The target is a MarR family DNA-binding transcriptional regulator from Cellulomonas, possibly a single domain of it.

Target sequence: MVTSRVFPGNVGAVTDDAQEPDGDQARPGDCAAPGGTAGRPRPDRNRPSEPSEELLELLHDVLRTVRRDAAERLGDDITPGQLRLLRTLDRCDRPRRLGELAVALDVAPRSVTSKVDQAEQDGWVRRVPDPDDRRATLVELTDAGHDLLDRMSARRHEGARARLEVLDDDEQRTLLDLLRRVARD

Starting minibinder: PDDNISQVDDEELLIRADEVFYKGLASLGDSPRLNYYINRLVYYLENYPNKDSEAYEEVKSMRTYLEML

Co-folded model of the target and the binder:
């Protein structure tokens, strides 16, 4: 049974440091016209955009394309939720209890048990006794789980490389140099 | 909170998912904050009724991308 964990925006005690409630307020200049990025008005290509507006549109478009390519390269071998479980275990220096994984993933404990059961059946994780508490069971990656994570990382890098290949080597170098300058604080 | 996600259309779904996605990007790393935003996208995917729409597929790609980081 899937747990009915409600995720209102306040779960997890999100601080107000990311509180940018911009854009949902109905202001005359904010949501009145079709312009702007909310409607994604790509049909305005015949009209010159301010460079800053064009930059945001292009960054959005590039990121969207990279995102779709990465999703396609994930393939059918693993679901995104299982991948997150494995990456969470990989980032831990030690095997973890199911309760610790539930907290780290911010999901209900029953959801973690189901994910671990599936990952164990697929050979990516295993349950081992906790040497410090015989009543507890730990979860750790197998060698197959580590190998899978390495392959997924390689597939993600291939996707980014494929997007850059629409440019020749000199163009790639120039793009990266320019982006470094723009991103520098 | 977006408890009414089942009642919005494709355009509004994308607006809300975009905001969540970029907050997730701003939370890169294995922080609880990143997982919070991924779980928000999972909530949208579970509760949005038009699962055949292009908007839904875009939200799936947003979720998948954050999961692959």
């Amino acid at each position: 049974m899937v747990t009915s964990r409600v995720f209102p925006g306040n779960v997890g005690a999100v601080t107000d440091d990311a509180q940018e409630p911009d854009g949902d307020q109905a202001r005359p200049g904010d949501c009145a016209a079709p312009g702007g990025t909310a409607g994604r008005p790509r049909p305005d290509r015949n009209r010159p955009s301010e460079p800053s507006e064009e930059l945001l549109e292009l960054l959005h478009d590039v990121l969207r394309t990279v995102r779709r390519d990465a999703a396609e390269r994930l393939g059918d071998d693993i679901t995104p939720g299982q991948l997150r479980l494995l990456r969470t275990l990989d980032r831990c220096d030690r095997p973890r209890r199911l309760g610790e994984l539930a907290v780290a993933l911010d999901v209900a404990p029953r959801s973690v048990t189901s994910k671990v059961d599936q990952a164990e059946q697929d050979g990516w994780v295993r349950r081992v006794p906790d040497p410090d508490d015989r009543r507890a069971t730990l979860v750790e990656l197998t060698d197959a789980g580590h190998d899978l994570l390495d392959r997924m990382s390689a597939r993600r890098h291939e996707g980014a490389r494929a997007r850059l290949e629409v440019l020749d080597d000199d163009e790639q170098r120039t793009l990266l140099d320019l982006l470094r300058r723009v991103a520098r604080d | 909170p977006d408890d009414n996600i089942s009642q919005v259309d494709d355009e509004e779904l994308l607006i809300r998912a975009d905001e969540v996605f970029y907050k997730g990007l701003a939370s890169l790393g294995d922080s609880p904050r990143l997982n919070y935003y991924i779980n928000r996208l999972v909530y949208y995917l579970e509760n949005y009724p038009n699962k055949d729409s292009e908007a839904y597929e875009e939200v799936k790609s947003m979720r998948t991308y954050l999961e692959m980081l």

All structures and binding effects here are computed rather than measured, and they may be mistaken.

## Step 1: N35D

N35D, in the binder's second helix, is predicted to leave binding about the same. The asparagine hydrogen-bonds to target R84 and the backbone of A104, and rests against L105. The aspartate trades these for a salt bridge with target R91, while binder E67 loses its bridge to target R84. The gain and losses may cancel, and the starting design stays.

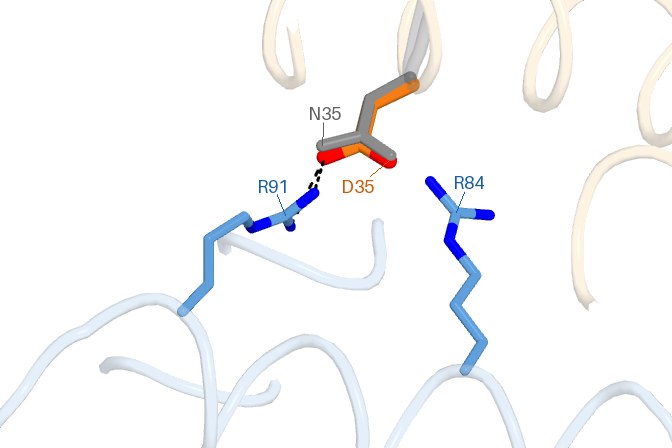
N35D near target R84 and R91, with the old binder overlaid on the new pose (old side chain gray, new orange, target residues blue). Each close-up shows one of several predicted models, with close polar atoms joined by dashes; a bond that most other predictions lack is treated as absent in the text.

## Step 2: R33N

R33N, also in helix 2, makes no appreciable difference in silico. The arginine only grazes target A18, and the asparagine finds no stable partner. The pose shifts and binder Y22 loses its hydrogen bond to target H60, with little apparent cost. The substitution is not kept.

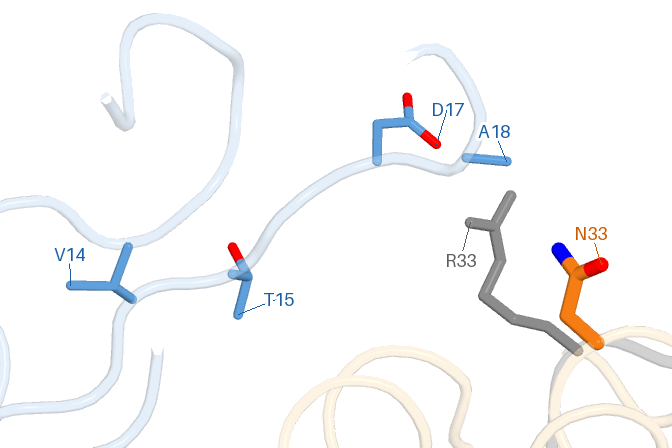
R33N with target V14, T15, D17 and A18.

## Step 3: Y22N and R40Y

Together, Y22N in helix 1 and R40Y in helix 2 are expected to hurt binding severely. Beforehand, binder Y22 hydrogen-bonds to target H60 and lies against L63, while binder R40 just brushes target F7. The variant cannot be placed reliably, so its contacts are unknown. Losing the aromatic ring at 22 is a plausible cause, but neither substitution is tested alone. Both are discarded.

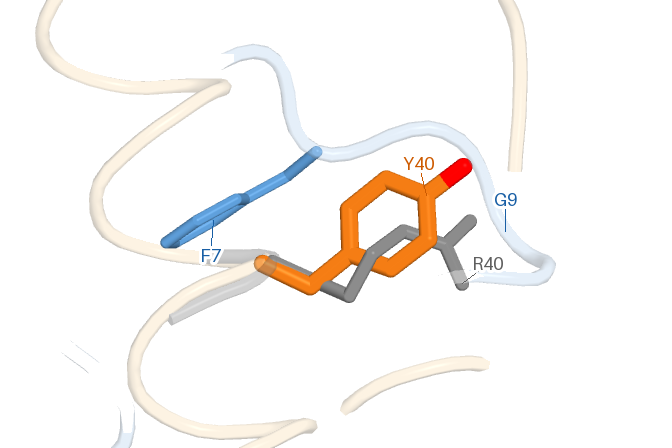
R40Y near target F7 and G9, with the variant overlaid on the earlier design's pose.

## Step 4: I38T

I38T, in helix 2, is computed to be neutral. Threonine sits against target R84 as isoleucine does, which suggests that the larger hydrophobic side chain is dispensable. The backbones of binder N35 and M68 gain hydrogen bonds to target R84 and R87, respectively, without a net benefit. Isoleucine stays.

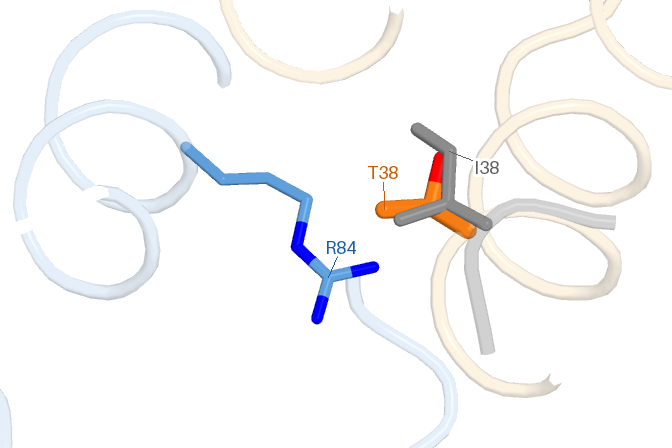
I38T beside target R84.

## Step 5: D30G

Predicted binding is essentially unchanged by D30G. The position lies in a binder loop, and neither residue holds a lasting contact with the target. Binder Y22 loses its hydrogen bond to target H60, and binder Y65 leaves target L63, but the shifted pose fares about as well. The starting design remains the best design so far.

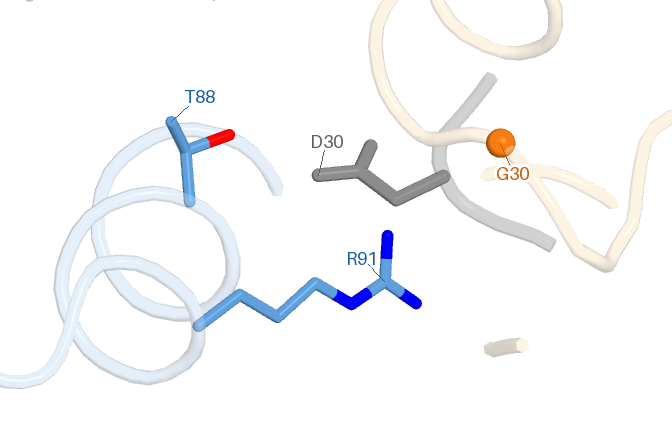
D30G with target T88 and R91.

## Step 6: Y65F and L69G

The variant carrying Y65F in helix 3 and L69G at the C-terminus outperforms the starting design in silico. Binder Y65 lies against target L63, V66 and R67; without the hydroxyl, F65 contacts R67, A70 and R156. Position 69 touches the target only lightly as either leucine or glycine. Binder M68 gains packing against target L74 and R155, although binder Y22 lets go of target H60.

A less polar ring and a smaller terminal residue may help the end of the helix settle, but their contributions cannot be separated. Both are carried forward.

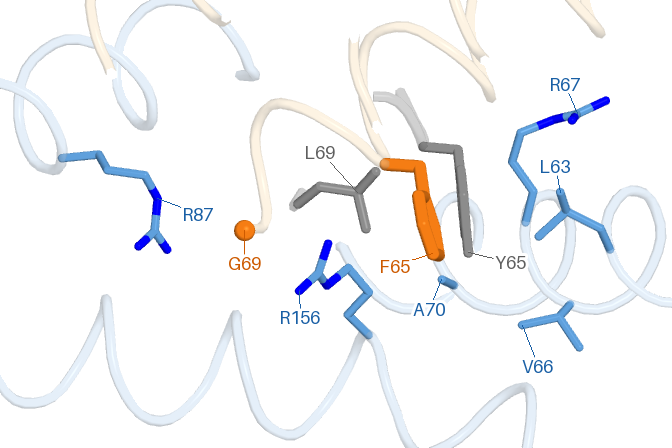
Y65F and L69G with target L63, V66, R67, A70, R87 and R156.

## Step 7: I38E

I38E is expected neither to help nor to hurt relative to the new best design so far. Packing against target R84 gives way to a salt bridge with R91. Binder L34 and N35 also reach target R91, while binder N35 loses its hydrogen bond to the backbone of target A104. As in step 1, pairing an acid with R91 seems only to exchange one set of contacts for another. The substitution is dropped.

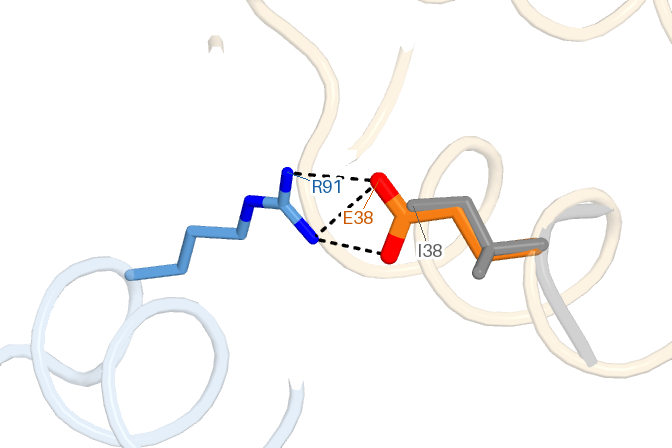
I38E beside target R91, with the old binder overlaid on the new pose.

## Step 8: P1Y

P1Y, at the binder's N-terminus, has no clear computed effect. Proline skims target G12 and A13, and tyrosine makes no persistent contact. A large ring probably offers little without a surface to lie on. Proline is retained.

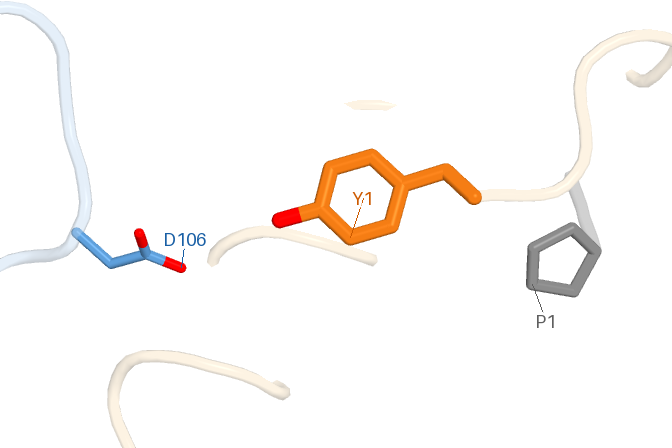
P1Y near target D106, with the old binder overlaid on the new pose.

## Step 9: R33H

R33H performs on a par with the best design so far in silico. Neither arginine nor histidine engages the target steadily here. Along with step 2, this suggests that binder position 33 contributes little, and it stays as arginine.

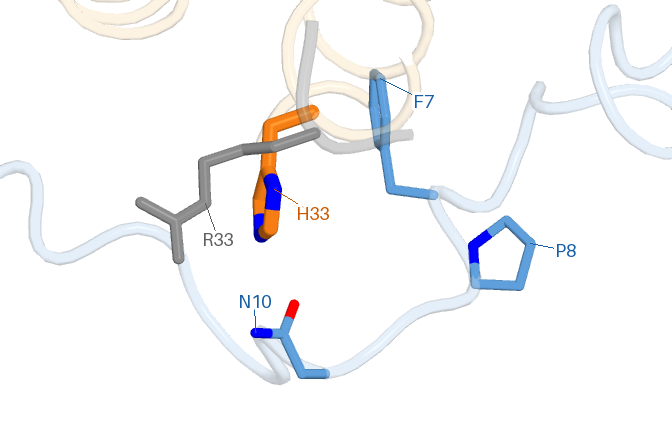
R33H with target F7, P8 and N10.

## Step 10: R63Y

R63Y, in helix 3, is predicted to boost binding. Binder R63 rests on target P80, but its positive charge sits close to that of target R84. Tyrosine packs against target P80, L83 and R84 and hydrogen-bonds to the backbone at P80 and R84. The benefit likely combines relief of charge repulsion with a ring that covers nonpolar surface while still offering a polar group.

In the adjusted pose, binder V42 meets target R84, and binder Y22 regains its hydrogen bond to target H60. Binder T64 and F65 leave target A71 and A70, respectively. R63Y joins the best design so far.

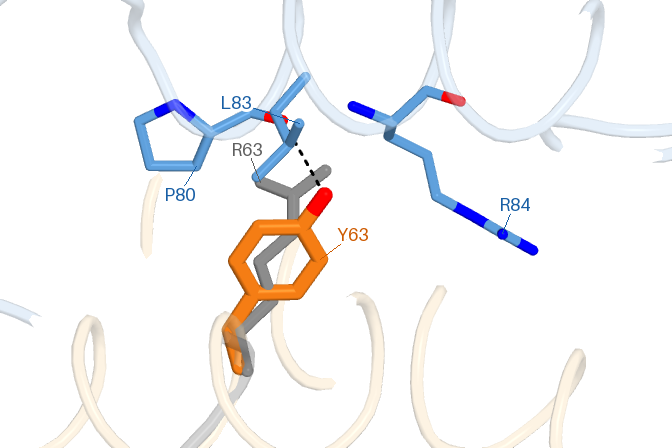
R63Y with target P80, L83 and R84, with the old binder overlaid on the new pose.

## Step 11: E58D

E58D, earlier in helix 3, is computed to be favorable. Glutamate already forms salt bridges with target R64, R67 and R68. Aspartate keeps them, gives up packing against R64, and adds a hydrogen bond from its backbone to R67. Binder E54 also picks up a salt bridge with target R68. Since the charge is unchanged, the shorter side chain may let the helix sit better against this arginine cluster. E58D is carried forward.

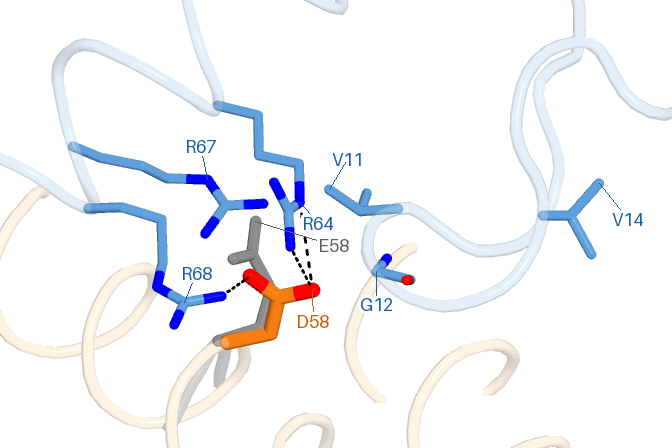
E58D with target R64, R67 and R68, along with V11, G12 and V14.

## Step 12: V42Q

With V42Q in helix 2, the design underperforms badly in silico. Valine packs against target R84, whereas glutamine makes only glancing contact with G81, R84 and K115. Binder N39 loses its contacts with target A104 and L105, and binder Y63 comes off target L83. A longer, polar side chain probably fits poorly where the compact valine sits, disturbing its neighbors. Valine stays.

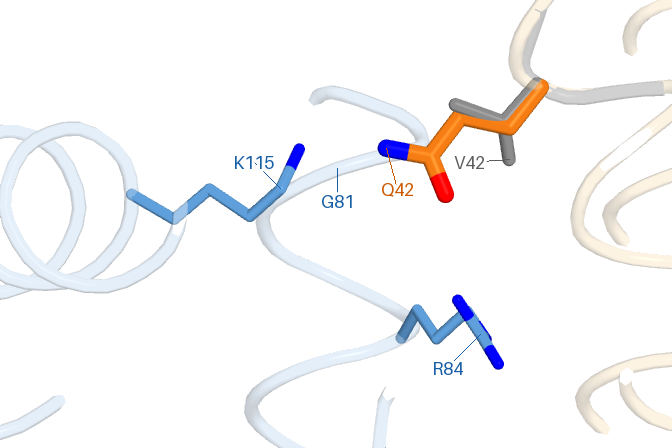
V42Q with target G81, R84 and K115, with the old binder overlaid on the new pose.

## Step 13: F21L and E67D

F21L in helix 1, combined with E67D in helix 3, is predicted to diminish binding sharply. Binder F21 lies against target L63 and R67, while leucine scarcely reaches R67. Binder D67 keeps the glutamate's salt bridges to target R84 and R87 and adds one to R91, but no longer packs against L83 and R87. Binder N39 and E54 also lose contacts. Reduced packing at either substituted position could be responsible, and neither change is kept.

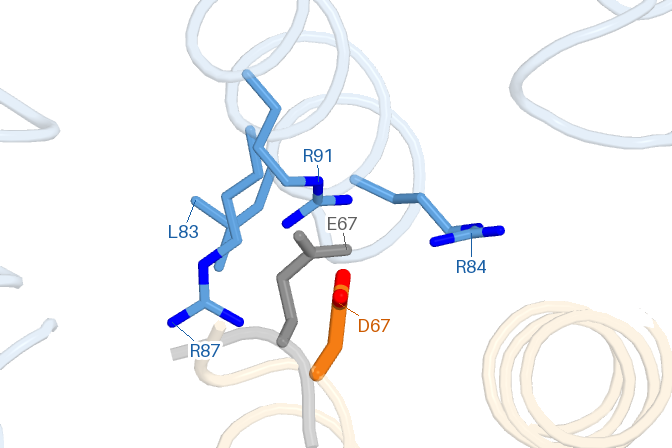
E67D with target L83, R84, R87 and R91.

## Step 14: L45G and E67D

Pairing L45G in helix 2 with E67D is computed to be strongly unfavorable. Binder L45 covers target P80, a contact that glycine cannot maintain; glycine also tends to destabilize helices. This time binder D67 does pack against target L83, R84 and R87, and it forms salt bridges with R84 and R91, though no longer with R87. Binder V42 comes off target R84, and binder K60 loses its bridge to target D76. The missing leucine is a reasonable suspect, but the aspartate may share the blame. Both are discarded.

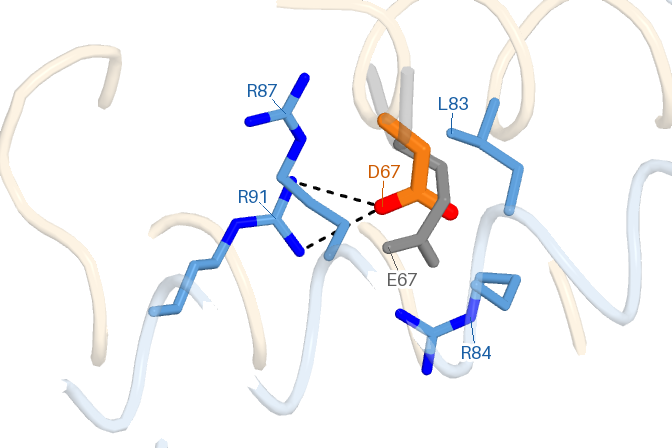
E67D with target L83, R84, R87 and R91, with the old binder overlaid on the new pose.

## Step 15: F21L

On its own, F21L is expected to hurt binding. Leucine keeps no stable hold on target L63 or R67, and binder F65 also slips off target L63. The phenylalanine ring seems to supply reach and surface that leucine lacks. The predicted loss is smaller than in step 13, suggesting that E67D adds a cost there. Phenylalanine stays.

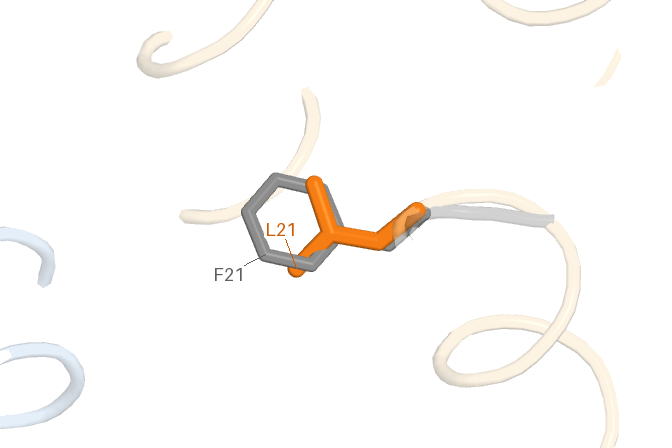
F21L, with the old binder overlaid on the new pose and no target residue near enough to draw.

## The resulting design

The best design overall comes from step 11 and carries E58D, R63Y, Y65F and L69G. It outperforms the starting design by a wide margin in silico, and its interface is modelled with confidence.

Final minibinder: PDDNISQVDDEELLIRADEVFYKGLASLGDSPRLNYYINRLVYYLENYPNKDSEAYEDVKSMYTFLEMG

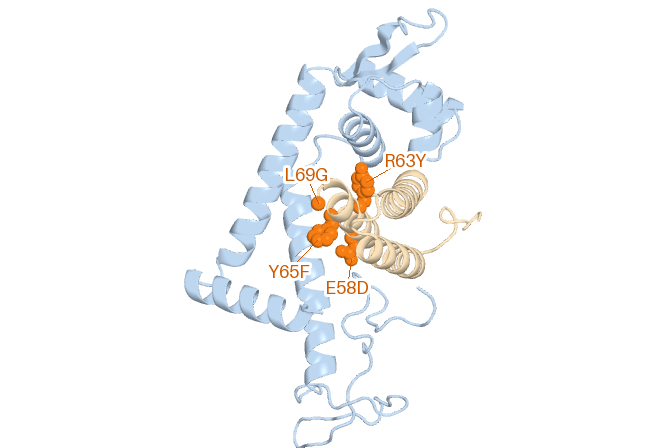
The whole final complex, with the target pale blue, the binder pale orange and side chains that differ from the start as orange spheres.

## What the predictions favor

The target offers an arginine-rich surface interspersed with nonpolar patches, and the predictions favor well-placed acids alongside close packing. Aspartate is preferred at binder position 58, facing target R64, R67 and R68, with support from binder E54. Glutamate looks the safer choice at binder 67, facing target R84 and R87, although aspartate is never tested there alone.

Aromatic rings suit binder 21 and 65, against target L63 and R67, with F65 favored only as a pair with G69. Binder 63 is better as tyrosine, against target P80 and L83. The favored design also keeps compact, nonpolar V42 against target R84 and L45 over target P80. Its Y22, N39 and M68 add contacts around target H60, A104 and M152, respectively, though their individual importance is not established.

The predictions argue against a positive charge at binder 63, a longer polar residue at 42, leucine at 21, and the paired changes Y22N with R40Y or L45G with E67D. The substitutions tried at binder 1, 30, 33, 35 and 38 are tolerated without gain. Salt bridges to target R91 bring no predicted advantage in these variants, so an added charge pair is best judged alongside the packing and hydrogen bonds it displaces.